The target is a CYTH domain-containing protein from Actinomycetes.

Target sequence: MVAVGTETWRRTPGQGKYAKPERERRFLVTGTPEPLEQSRLIEDRYLDGGTLRVRAVRGEGEPVFKLTQKVRPDVDDPSIVAITNLYLSEDEYRMLVALPGADLVKTRSLCAGFAVDVFHGPLAGLVLAEVEVEDLEADLVLPAWLGAEVTRDDRYSGGALAAGRAVI

Starting nanobody, numbered sequentially rather than by an antibody scheme: QVQLAETGGGLVQPGGARTLSCAASESKVSDLVMGWYRQAPGKPRELVAEIYPSNFTSYGDSLKGRFTISRDNAANTVNLQMNNLAPEDTALYYCNALKFTRNGEEEYWGQGTQVTVSS

Co-folded model of the target and the binder:
Amino acid sequence: MVAVGTETWRRTPGQGKYAKPERERRFLVTGTPEPLEQSRLIEDRYLDGGTLRVRAVRGEGEPVFKLTQKVRPDVDDPSIVAITNLYLSEDEYRMLVALPGADLVKTRSLCAGFAVDVFHGPLAGLVLAEVEVEDLEADLVLPAWLGAEVTRDDRYSGGALAAGRAVI
Amino acid sequence: QVQLAETGGGLVQPGGARTLSCAASESKVSDLVMGWYRQAPGKPRELVAEIYPSNFTSYGDSLKGRFTISRDNAANTVNLQMNNLAPEDTALYYCNALKFTRNGEEEYWGQGTQVTVSS
């Protein structure tokens, strides 16, 4: 029987030792987060036809370029993803970002332990806050500038925002 | 310190075209978020167009199609092509740059160049 070895060797996106679980809670921002620290420009392209995102991050020092695969192991629970990241050279970024996709551009800052994302372009006016947690049910201290939690609202996923499916 | 110098303003007939240019110093325009804003008398400053290092562009409401932003890395300039100008486009046009550093976002403005569309 070749059985077990062939099934064990097969991998689809999000499976295997390179994919890590990511658990995030996500909120609308309705007040004014202060102080904002370590602001950086994030430019994403969500590549057509798949689960891949190409990212450039610009802040202190040289730009950082990443390729990310995000897969939802449970299609009914967008709060948990299997994530795989690669750092890219600038040349690799240029090659990959030339592929067809949808763009999402934001400024990310830190405030009170949250990543605060201010979106640009067609999404101007949208501000979200995210925090990675070990336990989605853990109590959080929620700053007063947070609005509704949208953790399980797929319209606020990066892919949905890039595709223009969210309501601003 | 990034310094920005606008050129290309002046008097234009209705329906005419004009290109504004913004020269940057002390930083490459390819590393900056570059944009154009305008301010008519008695009105708030408003976004006209912006271009990001990735070449992502964004335009103020109803200006896309008539106005086009582009970047010339060799000349270290950002240009605004304006077509089909109307008296409502009369304003002082400012170049803007955002630079991201260890100290956060740093914003720089040019002195502005006047575009006047005769009525």

All structures and outcomes here are computed predictions, not laboratory measurements.

## Candidate 1: T101G

Q: Is the T101G variant predicted to bind the target less well than the starting design?

A: No, better binding is predicted, and it becomes the running best. In CDR3, threonine and glycine alike only graze target G59 and E60, so contacts do not explain the gain. Glycine may let the loop bend more comfortably.

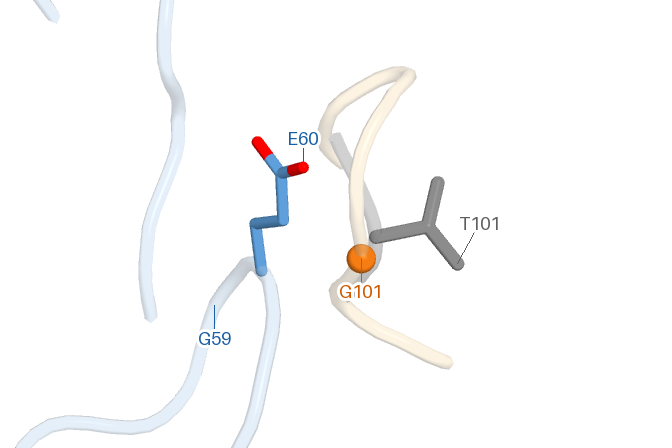
T101G beside target G59 and E60, with the old side chain in gray, the new in orange and target residues in blue. Each close-up shows one of several predicted models, with close polar atoms joined by dashes; a bond that most other predictions lack is treated as absent in the text.

## Candidate 2: S54Y

Q: Does S54Y represent an improvement in predicted binding?

A: No, a large regression is predicted. Serine in CDR2 nestles against target E43, hydrogen bonding to it through backbone and side chain. With tyrosine, the binder has no reliable placement, perhaps because a bulky ring cannot reproduce serine's close polar fit.

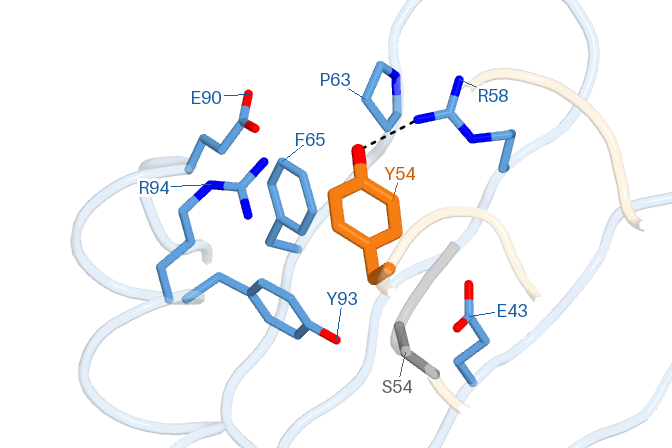
S54Y with target E43, R58, F65 and Y93.

## Candidate 3: F100D

Q: F100D: keep or toss, binding-wise?

A: Toss; predicted binding worsens sharply. This CDR3 phenylalanine rests against target R40, L41 and T107, whereas aspartate leaves the binding arrangement uncertain. A short, charged side chain probably cannot cover that surface, even with an arginine nearby.

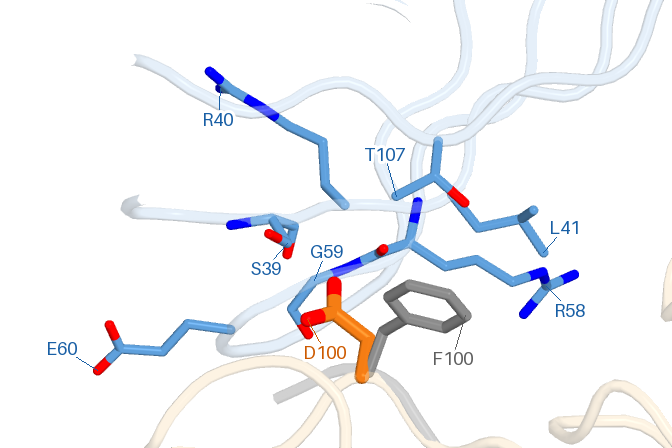
F100D laid onto the earlier design's pose, with target R40, L41 and T107.

## Candidate 4: F56D

Q: Could F56D give the binder a tighter modelled hold on the target?

A: No, a much looser hold is expected. The CDR2 ring lies against target D103, V105 and G121, and no convincing complex emerges with aspartate. The likely cost is lost nonpolar contact, possibly compounded by repulsion from target D103.

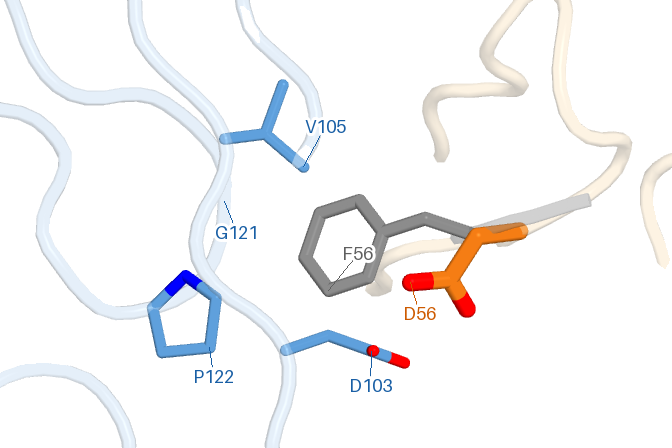
F56D with target D103, V105, G121 and P122.

## Candidate 5: G101N

Q: How does G101N look for binding?

A: Poor; predicted binding deteriorates. Asparagine brushes target G59 and E60 just as glycine does, leaving no explanation in the contacts. Glycine's advantage over both threonine and asparagine suggests that this CDR3 position benefits from backbone freedom.

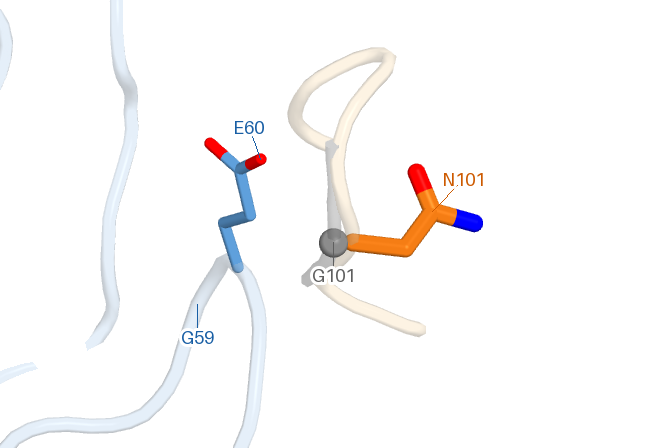
G101N with target G59 and E60.

## Candidate 6: V33F

Q: In the computational model, does V33F tighten or loosen the complex?

A: It greatly loosens the modelled complex. Valine in CDR1 lightly touches target L41, and with phenylalanine the binder cannot be placed with confidence. There may be too little room for a ring.

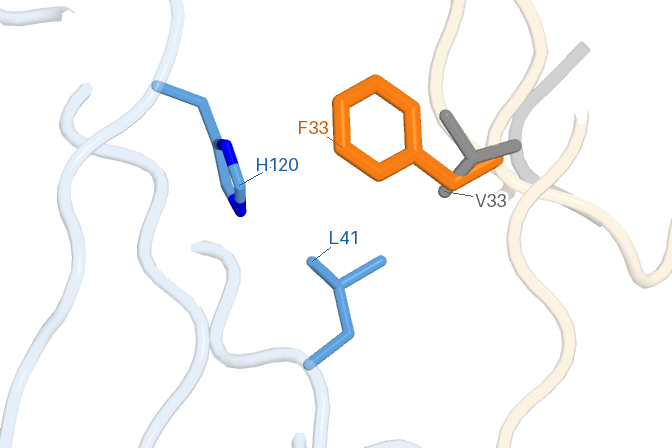
V33F with target L41 and H120.

## Candidate 7: F100Y

Q: Would the F100Y variant be expected to bind less well than the running best?

A: No, better binding is predicted, and F100Y joins T101G in the running best. Tyrosine preserves this CDR3 ring's packing against target R40, L41 and T107 and adds a hydrogen bond to T107. Its hydroxyl probably accounts for the gain, finding a polar partner without sacrificing the aromatic surface.

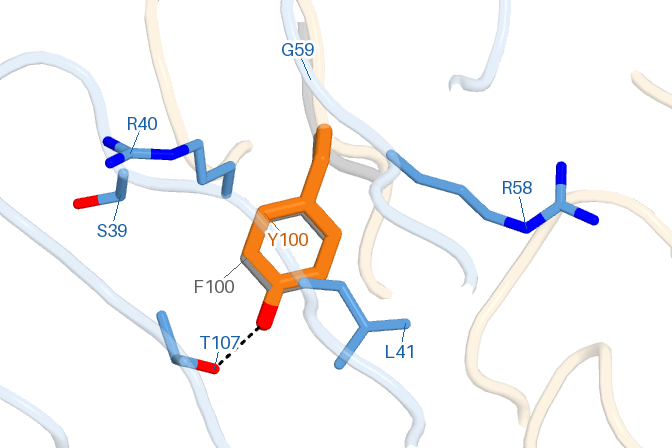
F100Y with target R40, L41 and T107.

## Candidate 8: F56S

Q: Does F56S represent an improvement in computed binding?

A: No, the prediction is a large regression. Serine hydrogen bonds to target D103 but gives up the CDR2 ring's packing against target D103, V105 and G121.

The binder also shifts. Its Y52 leaves target L41 and H120, and its D31 loses a salt bridge to target R58. In exchange, binder E50 and G101 hydrogen bond to the target backbone at G121 and S39, respectively, and binder Y100 meets target R58. Since neutral serine and charged aspartate both fare badly, the missing ring seems the main problem.

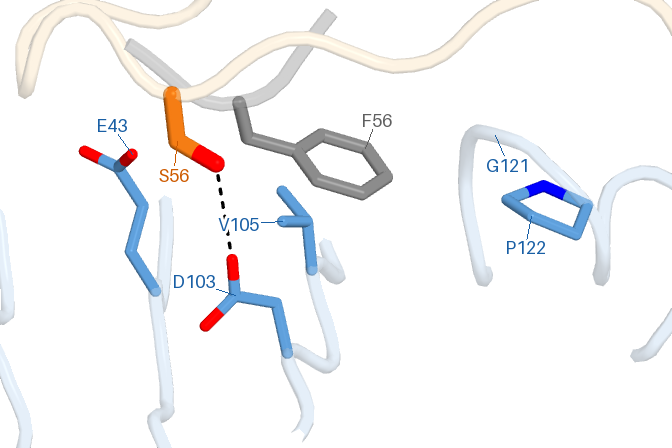
F56S with target D103, V105 and G121.

## Candidate 9: E105V

Q: E105V: keep or toss, binding-wise?

A: Keep; predicted binding improves, and the replacement enters the running best. The CDR3 glutamate skims target S39 and T107, while valine skims only S39. Nearby, binder R102 recovers a salt bridge to target E60 that the starting design also has. Removing a negative charge may free that arginine to face the target, which would make the benefit indirect.

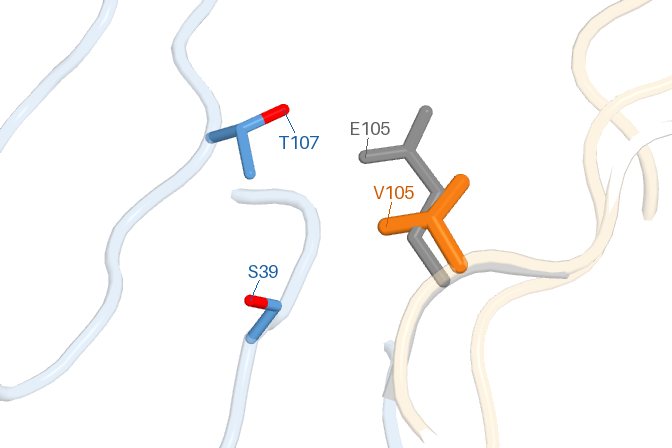
E105V with target S39 and T107.

## Candidate 10: S54R

Q: Could S54R give the binder a tighter predicted hold?

A: No, the computed hold is far looser. Arginine retains the backbone hydrogen bond and packing with target E43 and reaches target Y93, but serine's side-chain hydrogen bond disappears. The new positive charge also sits near target R58 and R94, where repulsion is likely. Added CDR3 contacts with target Q38 and S39 do not compensate.

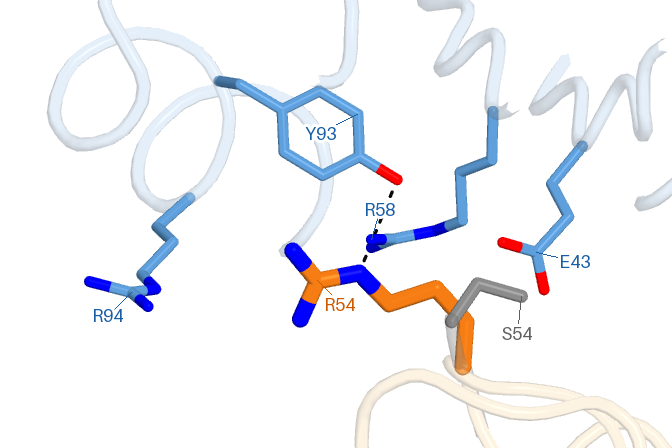
S54R with target E43, R58, Y93 and R94.

## Candidate 11: R102H

Q: How does R102H look for binding?

A: Unremarkable, with predicted binding about the same, so the running best keeps arginine. Both side chains lean on target E60 from CDR3, but histidine makes a hydrogen bond in place of the salt bridge. A polar partner for E60 appears to be enough.

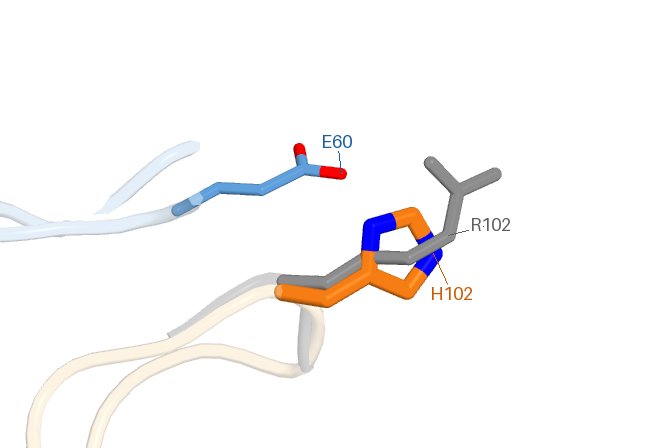
R102H with target E60.

## Candidate 12: V33T

Q: Does V33T tighten or loosen the modelled complex?

A: It loosens the modelled complex substantially. In the running best, this CDR1 valine now sits snugly against target L41, which threonine scarcely contacts. Binder D31 loses its salt bridge to target R58. Binder S54 trades packing against target E43 for hydrogen bonds to target R58 and Y93, while binder F56 leaves target G121 and meets E43.

Threonine is close to valine in size, so its polarity probably suits the leucine poorly. Together with V33F, this suggests a need for something both compact and nonpolar.

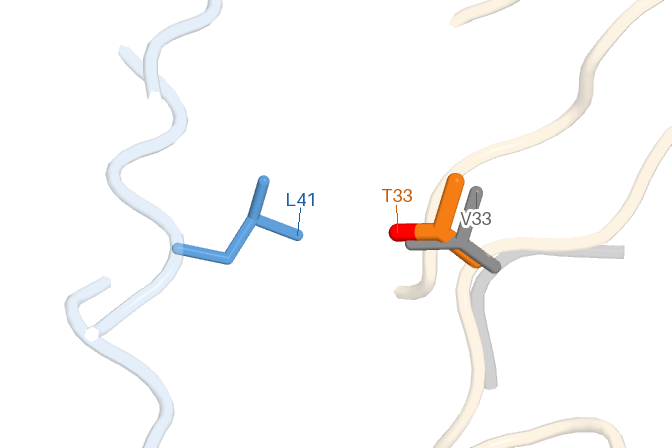
V33T with target L41.

## Candidate 13: S54F

Q: Is the S54F variant expected to bind less well than the running best?

A: Yes, weaker binding is predicted. Phenylalanine keeps the backbone hydrogen bond to target E43 and spreads across target E43, A56, V57, R58, P63, F65 and Y93. The backbones of binder N55 and F56 also bond to E43, and N55 meets target V97.

However, serine's side-chain hydrogen bond is gone, and binder P53 parts from target R58. The setback is milder than with tyrosine or arginine, but all these replacements suggest that serine's small size and hydroxyl matter more than broader contact.

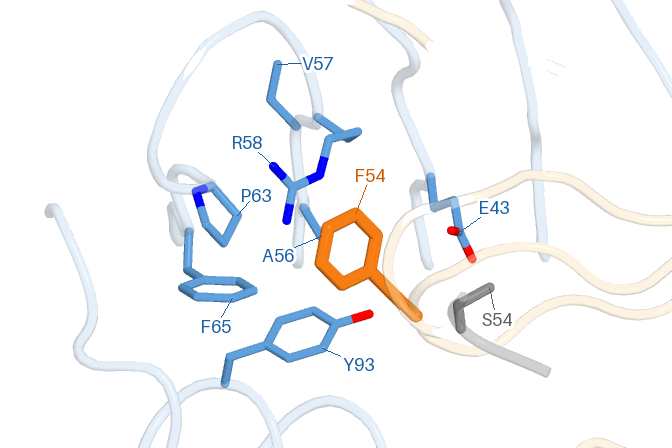
S54F with target E43, R58, P63, F65 and Y93.

## Candidate 14: Y52I

Q: Does Y52I represent an improvement in predicted binding?

A: No, a major regression is computed. The CDR2 tyrosine spans target L41, V105 and H120, whereas isoleucine contacts target E43 and V105. Binder D31 loses its salt bridge to target R58, and binder S54 and F56 lose packing against target E43 and G121, respectively. New contacts from binder E50, S58 and Y100 do not make up the difference. Isoleucine probably lacks the reach and flat face to bridge this patch.

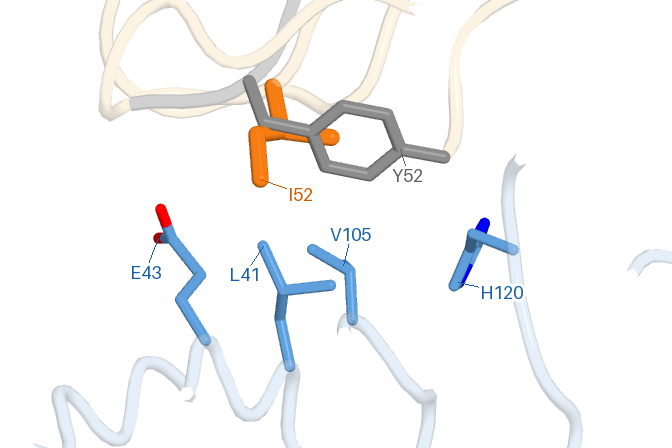
Y52I with target L41, E43, V105 and H120.

## Candidate 15: P53Y

Q: P53Y: keep or toss, binding-wise?

A: Toss; binding is expected to worsen greatly. Proline in CDR2 fits against target L41, E43 and R58. Tyrosine still meets L41 and R58, with a backbone hydrogen bond replacing the packing against E43. Binder S54 also loses its packing against target E43, and binder D31 its salt bridge to target R58. Proline's compact, rigid ring may help position its neighbours.

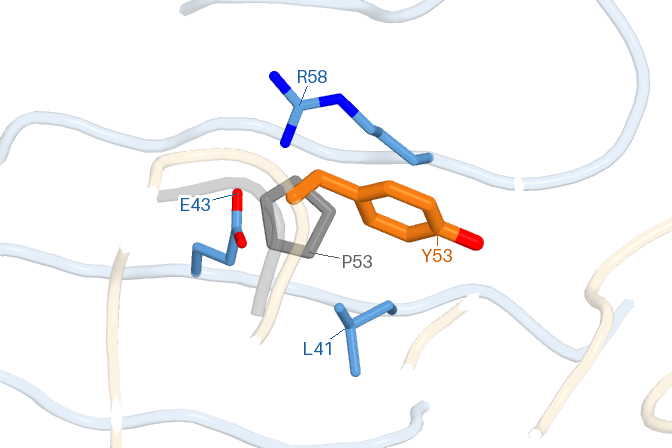
P53Y with target L41, E43 and R58.

## Candidate 16: Y100R

Q: Could Y100R give the binder a tighter modelled hold?

A: No, a far looser hold is predicted. The CDR3 tyrosine covers target R40, L41 and T107 and hydrogen bonds to T107, while arginine yields no dependable binding arrangement. With either charge faring badly here, the aromatic ring is probably what matters.

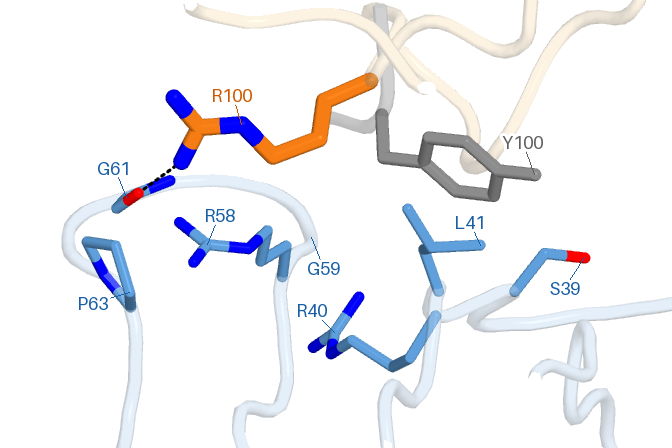
Y100R with target R40, L41 and R58.

## The overall best

The best design carries F100Y, T101G and E105V, all in CDR3. It is predicted to bind far better than the starting nanobody, and its interface is modelled with confidence.

Final sequence: QVQLAETGGGLVQPGGARTLSCAASESKVSDLVMGWYRQAPGKPRELVAEIYPSNFTSYGDSLKGRFTISRDNAANTVNLQMNNLAPEDTALYYCNALKYGRNGVEEYWGQGTQVTVSS

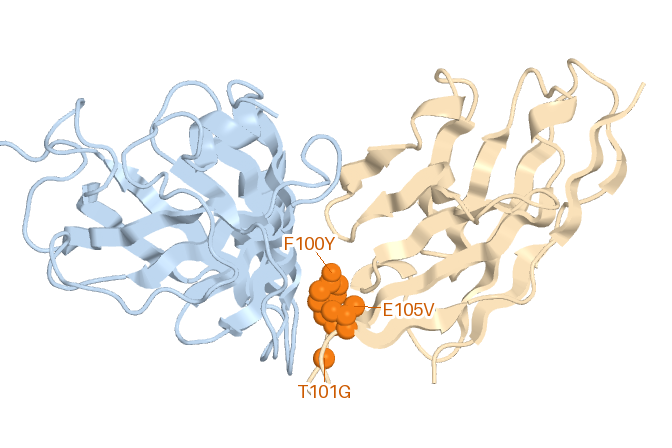
The whole final complex, with the target in pale blue, the binder in pale orange and side chains that differ from the start as orange spheres.

## What this target wants from a binder

The predictions favor aromatic rings at binder positions 52, 56 and 100. Y52 spans target L41, V105 and H120, and F56 covers target D103, V105 and G121. Y100 rests on target R40, L41 and T107, with a hydrogen bond that phenylalanine cannot supply.

Alongside the rings, they favor compact binder residues: nonpolar V33 against target L41, rigid P53 against target L41, E43 and R58, and S54 hydrogen bonding to target E43. Binder D31's salt bridge to target R58 vanishes in several poor candidates, though its own contribution is never isolated. In CDR3, glycine is preferred at 101 and valine over glutamate at 105, while arginine or histidine at 102 can partner target E60.

The predictions argue against removing the rings, adding bulk at binder positions 33, 53 or 54, making position 33 polar, or placing positive charge near target R58 and R94. Extra contacts elsewhere do not repay those changes in the modelled complexes.